The target is the dimerisation/phosphoacceptor domain-containing protein of a bacterial signal transduction histidine kinase.

Target sequence: MQDEITHPVGQVRTLLHQLNNDLSLIMGHLDLALHSAGGNEKLLKRLEASRAATQRMAEHVRESQKAIKREC

Starting minibinder: MSEEERRIYAILRNLEAIKRDLRKNLGRIYTAIVTLPLSEEVEAQLIEIAFQIEDALEDIDDAERILEEILEELRA

Every structure and binding outcome described here comes from computation rather than measurement.

## Serine at 45

What does Q45S do to the starting design, our first baseline? Binder Q45, on helix 2, hydrogen-bonds to target H29 and packs against target L32.

The substitution is expected to hurt, and the mutant cannot be placed reliably on the target. Serine is probably too short to span the gap that glutamine bridges.

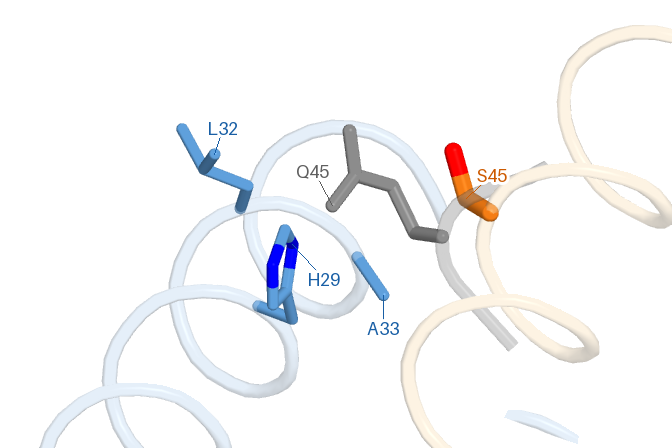
Q45S overlaid on the baseline's pose near target H29, L32 and A33, with the old side chain gray, the new one orange and target residues blue. Throughout, dashed lines are the polar contacts of just the one model drawn; some don't hold up in repeat predictions, and the text doesn't count them.

## Changes on both helices

How does R28T + D59E + I66L + L67Y fare? On helix 1, R28 touches target A49. On helix 2, D59 sits near the like-charged target D22, I66 lies against target P8, Q11 and V12, and L67 also meets V12.

The combination is predicted to be deleterious. No dependable pose emerges, so contacts cannot tell us which substitution is responsible.

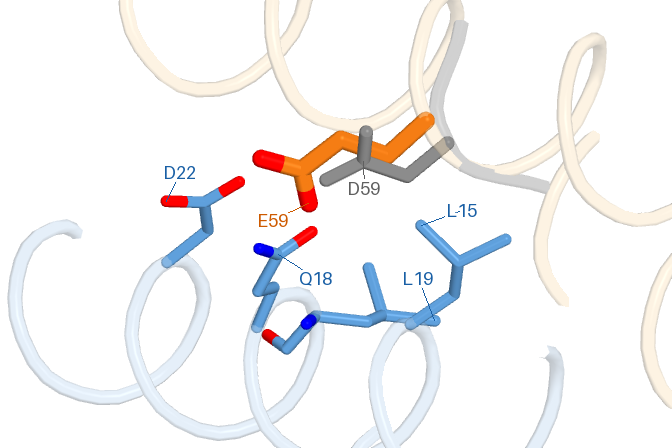
D59E beside target L15, Q18, L19 and D22.

## Trading polar side chains

What about N14S + R28I + E41M + E48I? N14 hydrogen-bonds to target H60 and S64, and E41 to target S36. R28 rests on target A49, and E48 on target H29.

This mutant is predicted to be neutral, so the baseline stays. S14 and M41 only graze target S64 and S36, I28 shifts to target R46, and I48 still packs on H29. Binder D21 loses its salt bridge to target R56, while Q45 gives up its hydrogen bond but gains contact with target A33. Either these polar contacts are individually modest or gains offset the losses.

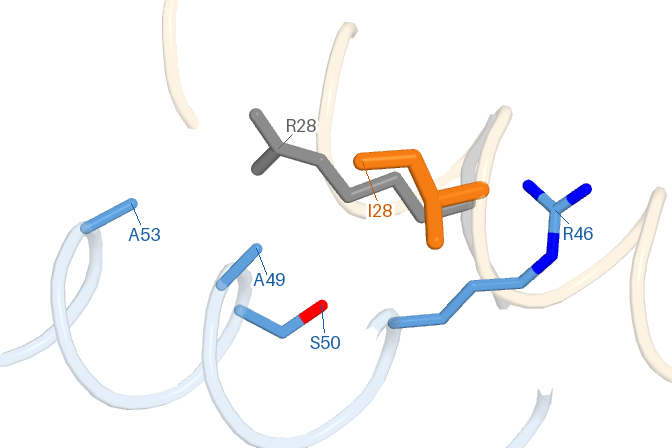
R28I with target R46, A49, S50 and A53.

## Valine at 49

Does I49V matter? Binder I49, midway along helix 2, sits against target H29 and L30.

Little change is expected, and the substitution is not kept. Valine reaches the same residues, which suggests that a slightly smaller branched hydrocarbon serves about as well.

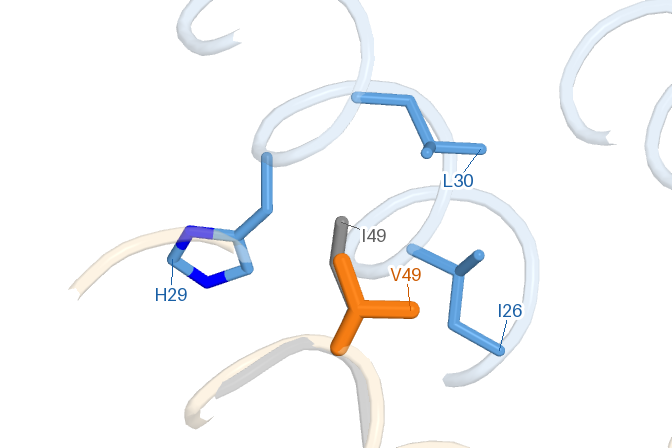
I49V among target I26, H29 and L30.

## Asparagine at 45

What happens with Q45N, which keeps the amide but shortens the side chain that contacts target H29 and L32?

It is expected to hurt, leaving the binder without a well-defined pose. Taken with serine, this suggests that position 45 needs reach as well as a polar tip.

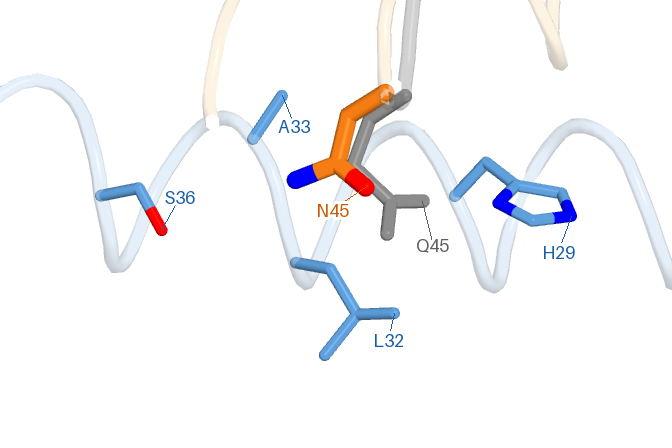
Q45N near target H29, L32, A33 and S36.

## Aspartate at 48

How does E48D compare? The baseline's glutamate packs against target H29.

The prediction is deleterious, and the modelled placement is uncertain. Isoleucine kept this contact in an earlier, neutral mutant, so the position may depend more on nonpolar surface than on charge. Aspartate offers little of that surface.

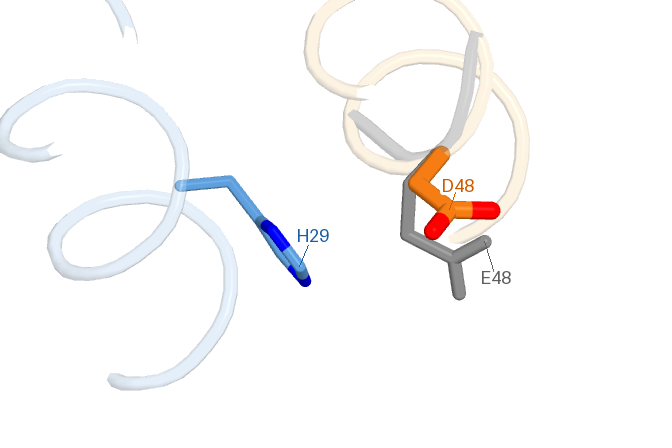
E48D overlaid on the baseline's pose beside target H29.

## Tryptophan at 67

What comes of L67W? Late in helix 2, the leucine contacts target V12.

Tryptophan is expected to hurt, and no trustworthy pose is found. Its large, rigid rings may not fit where leucine does. That would agree with the earlier mutant containing L67Y, although tyrosine was not tested alone.

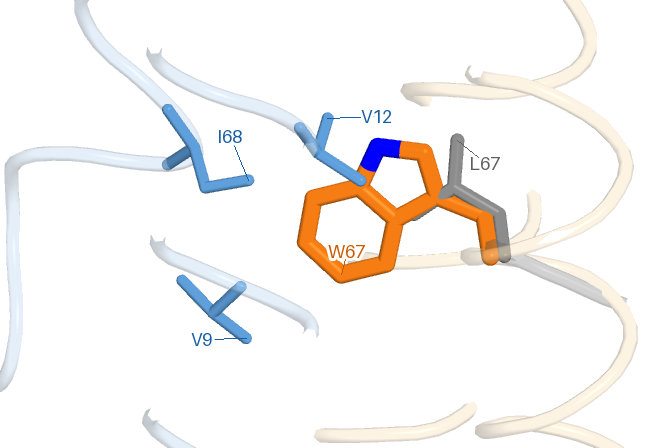
L67W overlaid on the baseline's pose near target V9, V12 and I68.

## Phenylalanine at 11

And I11F? This helix 1 isoleucine nestles against target S64, A67 and I68.

The mutant is predicted to be deleterious, with no reliable docking arrangement. A plausible reason is that an aromatic ring suits this spot less well than a compact aliphatic side chain.

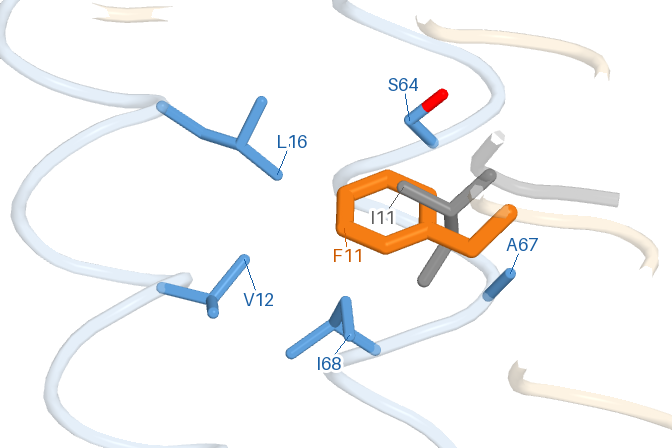
I11F with target V12, L16, S64, A67 and I68.

## Leucine at 52

What is the effect of Q52L? Binder Q52, on helix 2, lies across target L25 and I26 without hydrogen-bonding to them.

The substitution is expected to help greatly and becomes the new baseline. Leucine covers the same residues, while elsewhere binder R7 gains contact with target A67 and binder A56 eases off target D22. The likely benefit is chemical matching: an amide pays to shed water against a greasy patch, whereas leucine is favorably buried there.

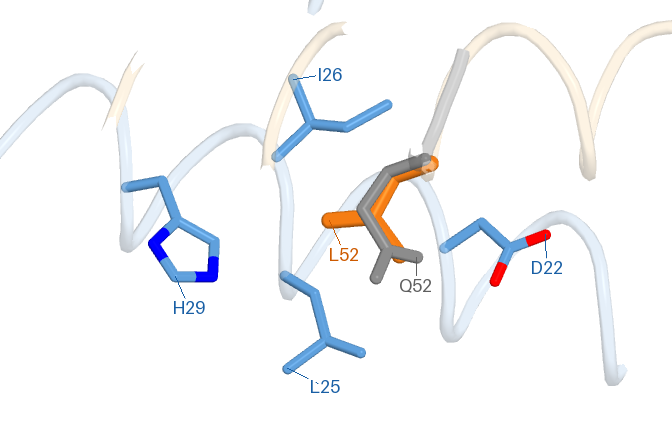
Q52L beside target D22, L25, I26 and H29.

## Threonine at 49

How does I49T fare on this baseline? The isoleucine it replaces packs against target H29 and L30.

It is expected to hurt and is set aside. Threonine loses both contacts and touches target I26 instead. Since the similarly shaped valine was tolerated, the hydroxyl is the likely problem in these largely nonpolar surroundings.

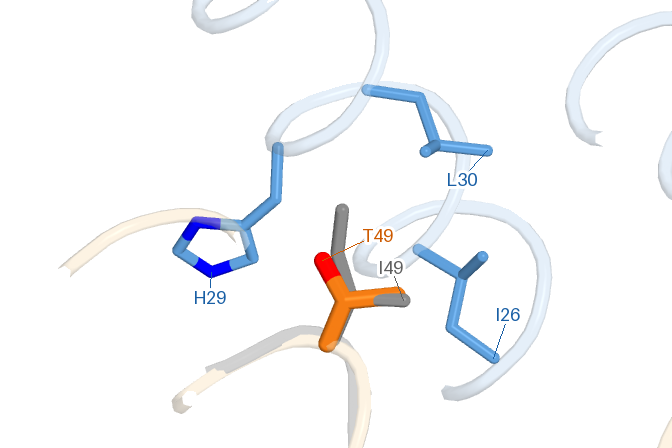
I49T among target I26, H29 and L30.

## Aspartate in the loop

What does L36D do? Binder L36, in the loop between the helices, leans on target K42 and L43.

This is predicted to be strongly beneficial, and it joins Q52L in the baseline. Aspartate gives up that packing and forms a salt bridge with target R46. With K42 also nearby, this end of the target is positively charged, which probably makes an acid a better partner than leucine.

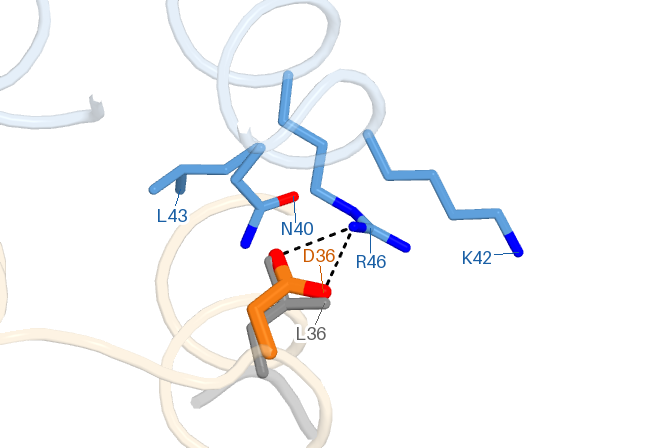
L36D near target N40, K42, L43 and R46.

## Aromatics at 15 and 62

What follows from L15W + P37E + I53V + D62F? Binder L15 only brushes target L16 and L19, as P37 does target N40 and I53 does target I26. D62 packs on target L15.

The set is expected to hurt badly. W15 packs against target V12, L16 and S64 and hydrogen-bonds to S64, while the other positions keep similar contacts. Binder R7, D21 and D59 lose packing on target R70, A53 and L15, respectively. Tryptophan may wedge the helices apart, but its role is not isolated. More contacts at one position do not guarantee a better design.

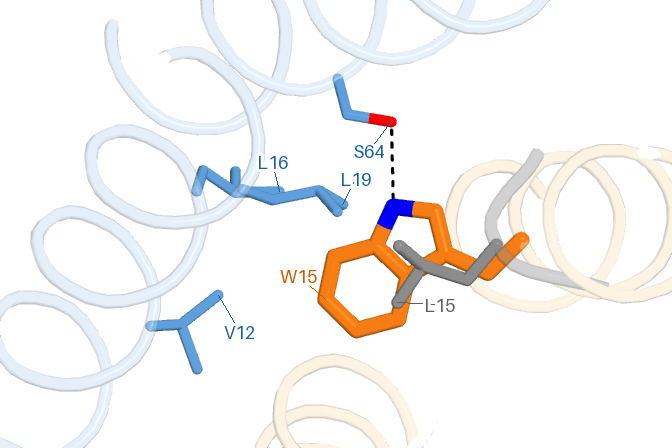
L15W with target V12, L16, L19 and S64.

## Positions 11, 32, 55 and 59

How about I11V + A32G + D55T + D59R? I11 contacts target S64, A67 and I68, and A32 skims target L43 and R46. Both aspartates lie near the acidic target D22, with D59 also touching target L15.

The mutant is predicted to be beneficial, and all its substitutions enter the baseline. R59 forms a salt bridge with D22, hydrogen-bonds to target Q18 and still packs on L15. V11 retains S64 and I68, while G32 and T55 remain marginal. Elsewhere, binder I18, T31 and D36 gain packing on target V61, R46 and L43, respectively. Turning repulsion near D22 into attraction is an appealing explanation, though no single substitution can be credited.

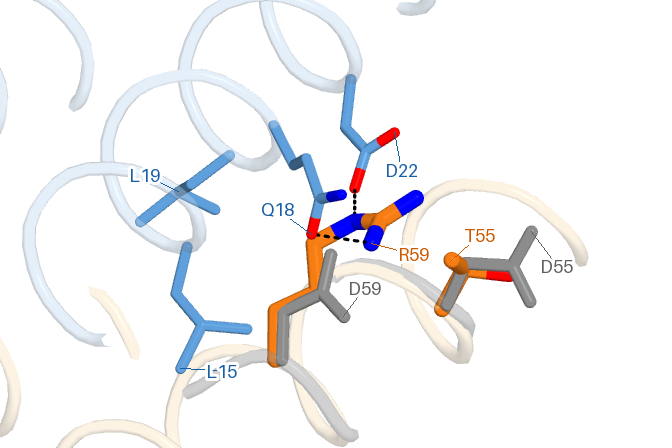
D59R and D55T beside target L15, Q18, L19 and D22.

## Positions 25, 52, 67 and 72

What does N25A + L52K + L67S + E72A bring? Binder N25 hydrogen-bonds to target S50 and T54, including the S50 backbone. L52 covers target L25 and I26, L67 meets target V12, and E72 has no lasting target contact.

The result is predicted to be strongly deleterious. A25 loses the hydrogen bonds, S67 hardly reaches V12, and A72 stays clear of the target. K52 keeps leucine's neighbors but brings a charge to a hydrophobic patch. Any of the changes at 25, 52 and 67 could plausibly contribute.

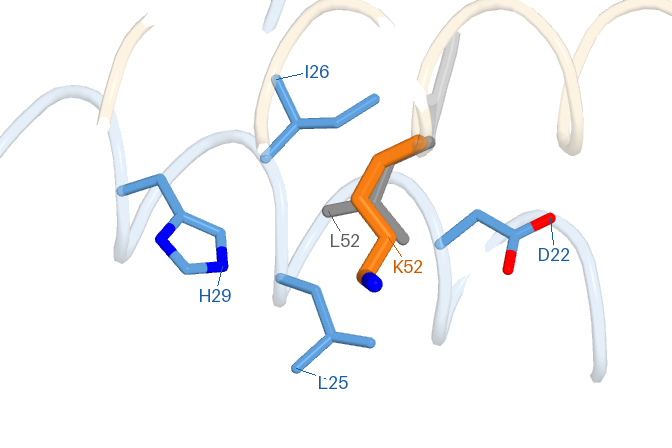
L52K near target D22, L25, I26 and H29.

## Histidine at 11

What does V11H change? The baseline's valine sits against target S64 and I68.

Histidine is expected to hurt. It packs on target A67 and I68, while binder R7 loses A67 and binder N14 loses its hydrogen bond and packing with target H60. As with phenylalanine, a ring seems a poor fit, perhaps nudging this stretch of helix 1 out of place.

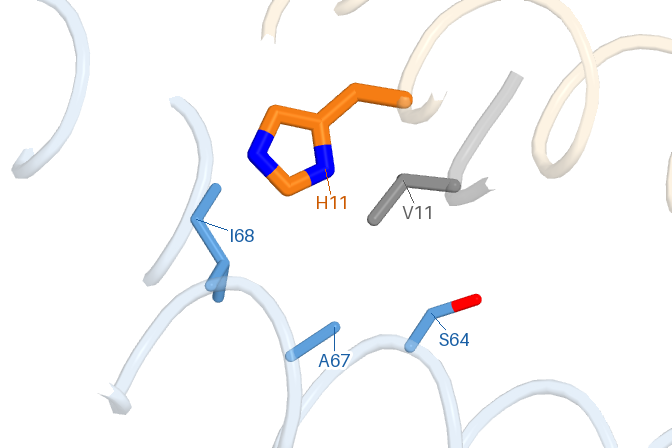
V11H with target S64, A67 and I68.

## Positions 7, 15, 49 and 56

How does R7E + L15F + I49V + A56Q turn out? R7 rests on target A67, and I49 on target H29 and L30. Binder L15 lightly touches target L16 and L19, and A56 grazes target L19 and D22.

This mutant is expected to hurt substantially. E7 forms a salt bridge with target R70 but also approaches the like-charged target E71. F15 packs on L16, V49 adds target I26, and Q56 presses against target L19, D22 and L23, hydrogen-bonding to the L19 backbone. Meanwhile, binder N14 and I18 lose hold of target H60 and M57. I49V was neutral alone on the starting design, so suspicion falls on the others, possibly through crowding at 15 or 56.

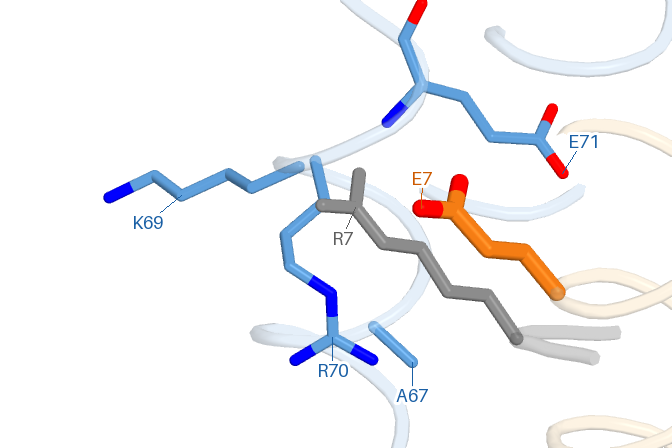
R7E near target A67, K69, R70 and E71.

## Positions 18, 28, 45 and 62

What happens with I18Q + R28Y + Q45R + D62E? I18 packs against target M57, H60 and V61, and R28 against target R46 and A49. Q45 hydrogen-bonds to target H29 and touches target L32 and A33, while D62 meets target L15.

The combination is predicted to be highly deleterious. Q18 hydrogen-bonds to the M57 backbone but no longer packs on that residue. Y28 loses R46, R45 loses the bond to H29, and E62 keeps L15. Binder N14 also loses its hydrogen bonds to target H60 and S64. Burying an amide in place of isoleucine may be costly, though the effects cannot be separated.

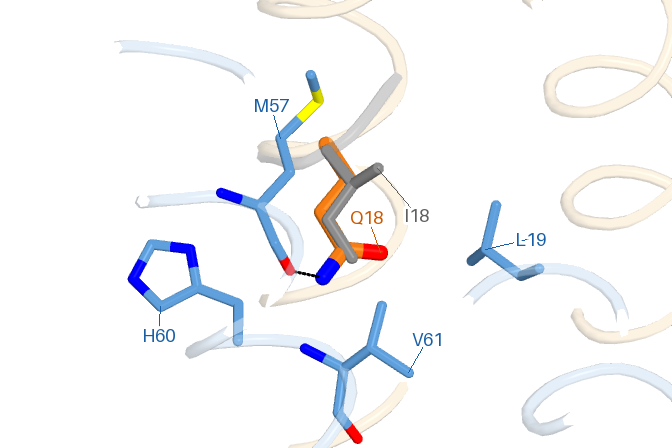
I18Q among target L19, M57, H60 and V61.

## What this target wants

The best design carries I11V + A32G + L36D + Q52L + D55T + D59R. It has a confidently modelled interface and is predicted to bind far better than the start.

Final sequence: MSEEERRIYAVLRNLEAIKRDLRKNLGRIYTGIVTDPLSEEVEAQLIEIAFLIETALERIDDAERILEEILEELRA

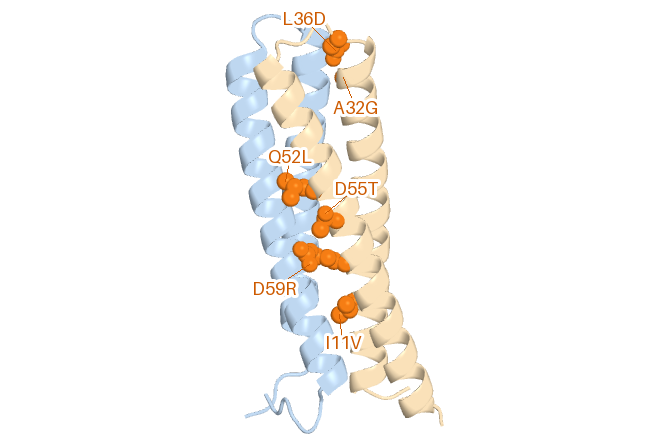
The final complex, with the target pale blue, the binder pale orange and side chains that differ from the start as orange spheres.

The predictions favor aliphatic side chains along the contact face. The clearest case is binder L52 against target L25 and I26, with isoleucine or valine at binder 49 beside target H29 and L30. Valine or isoleucine suits binder 11, near target S64 and I68. Binder I18 on target M57 and V61, and binder I66 and L67 on target V12, extend this packing, though I18 and I66 were never changed alone.

They also favor complementary charges: aspartate at binder 36 facing target R46 and, on less direct evidence, arginine at binder 59 facing target D22. Binder Q45 and E48 appear to need their reach near target H29. The hydrogen bonds from binder N25 to target S50 and T54, and from binder N14 to target H60 and S64, look worth keeping, although one mutant lacking N14 was neutral.

The predictions disfavor rings at binder 11 and 67, shorter polar side chains at 45 and 48, and a hydroxyl at 49. Aromatics at binder 15 and polar replacements for I18 or L52 also warrant caution, though that evidence comes from combined mutants, apart from the starting design's less favorable glutamine at 52.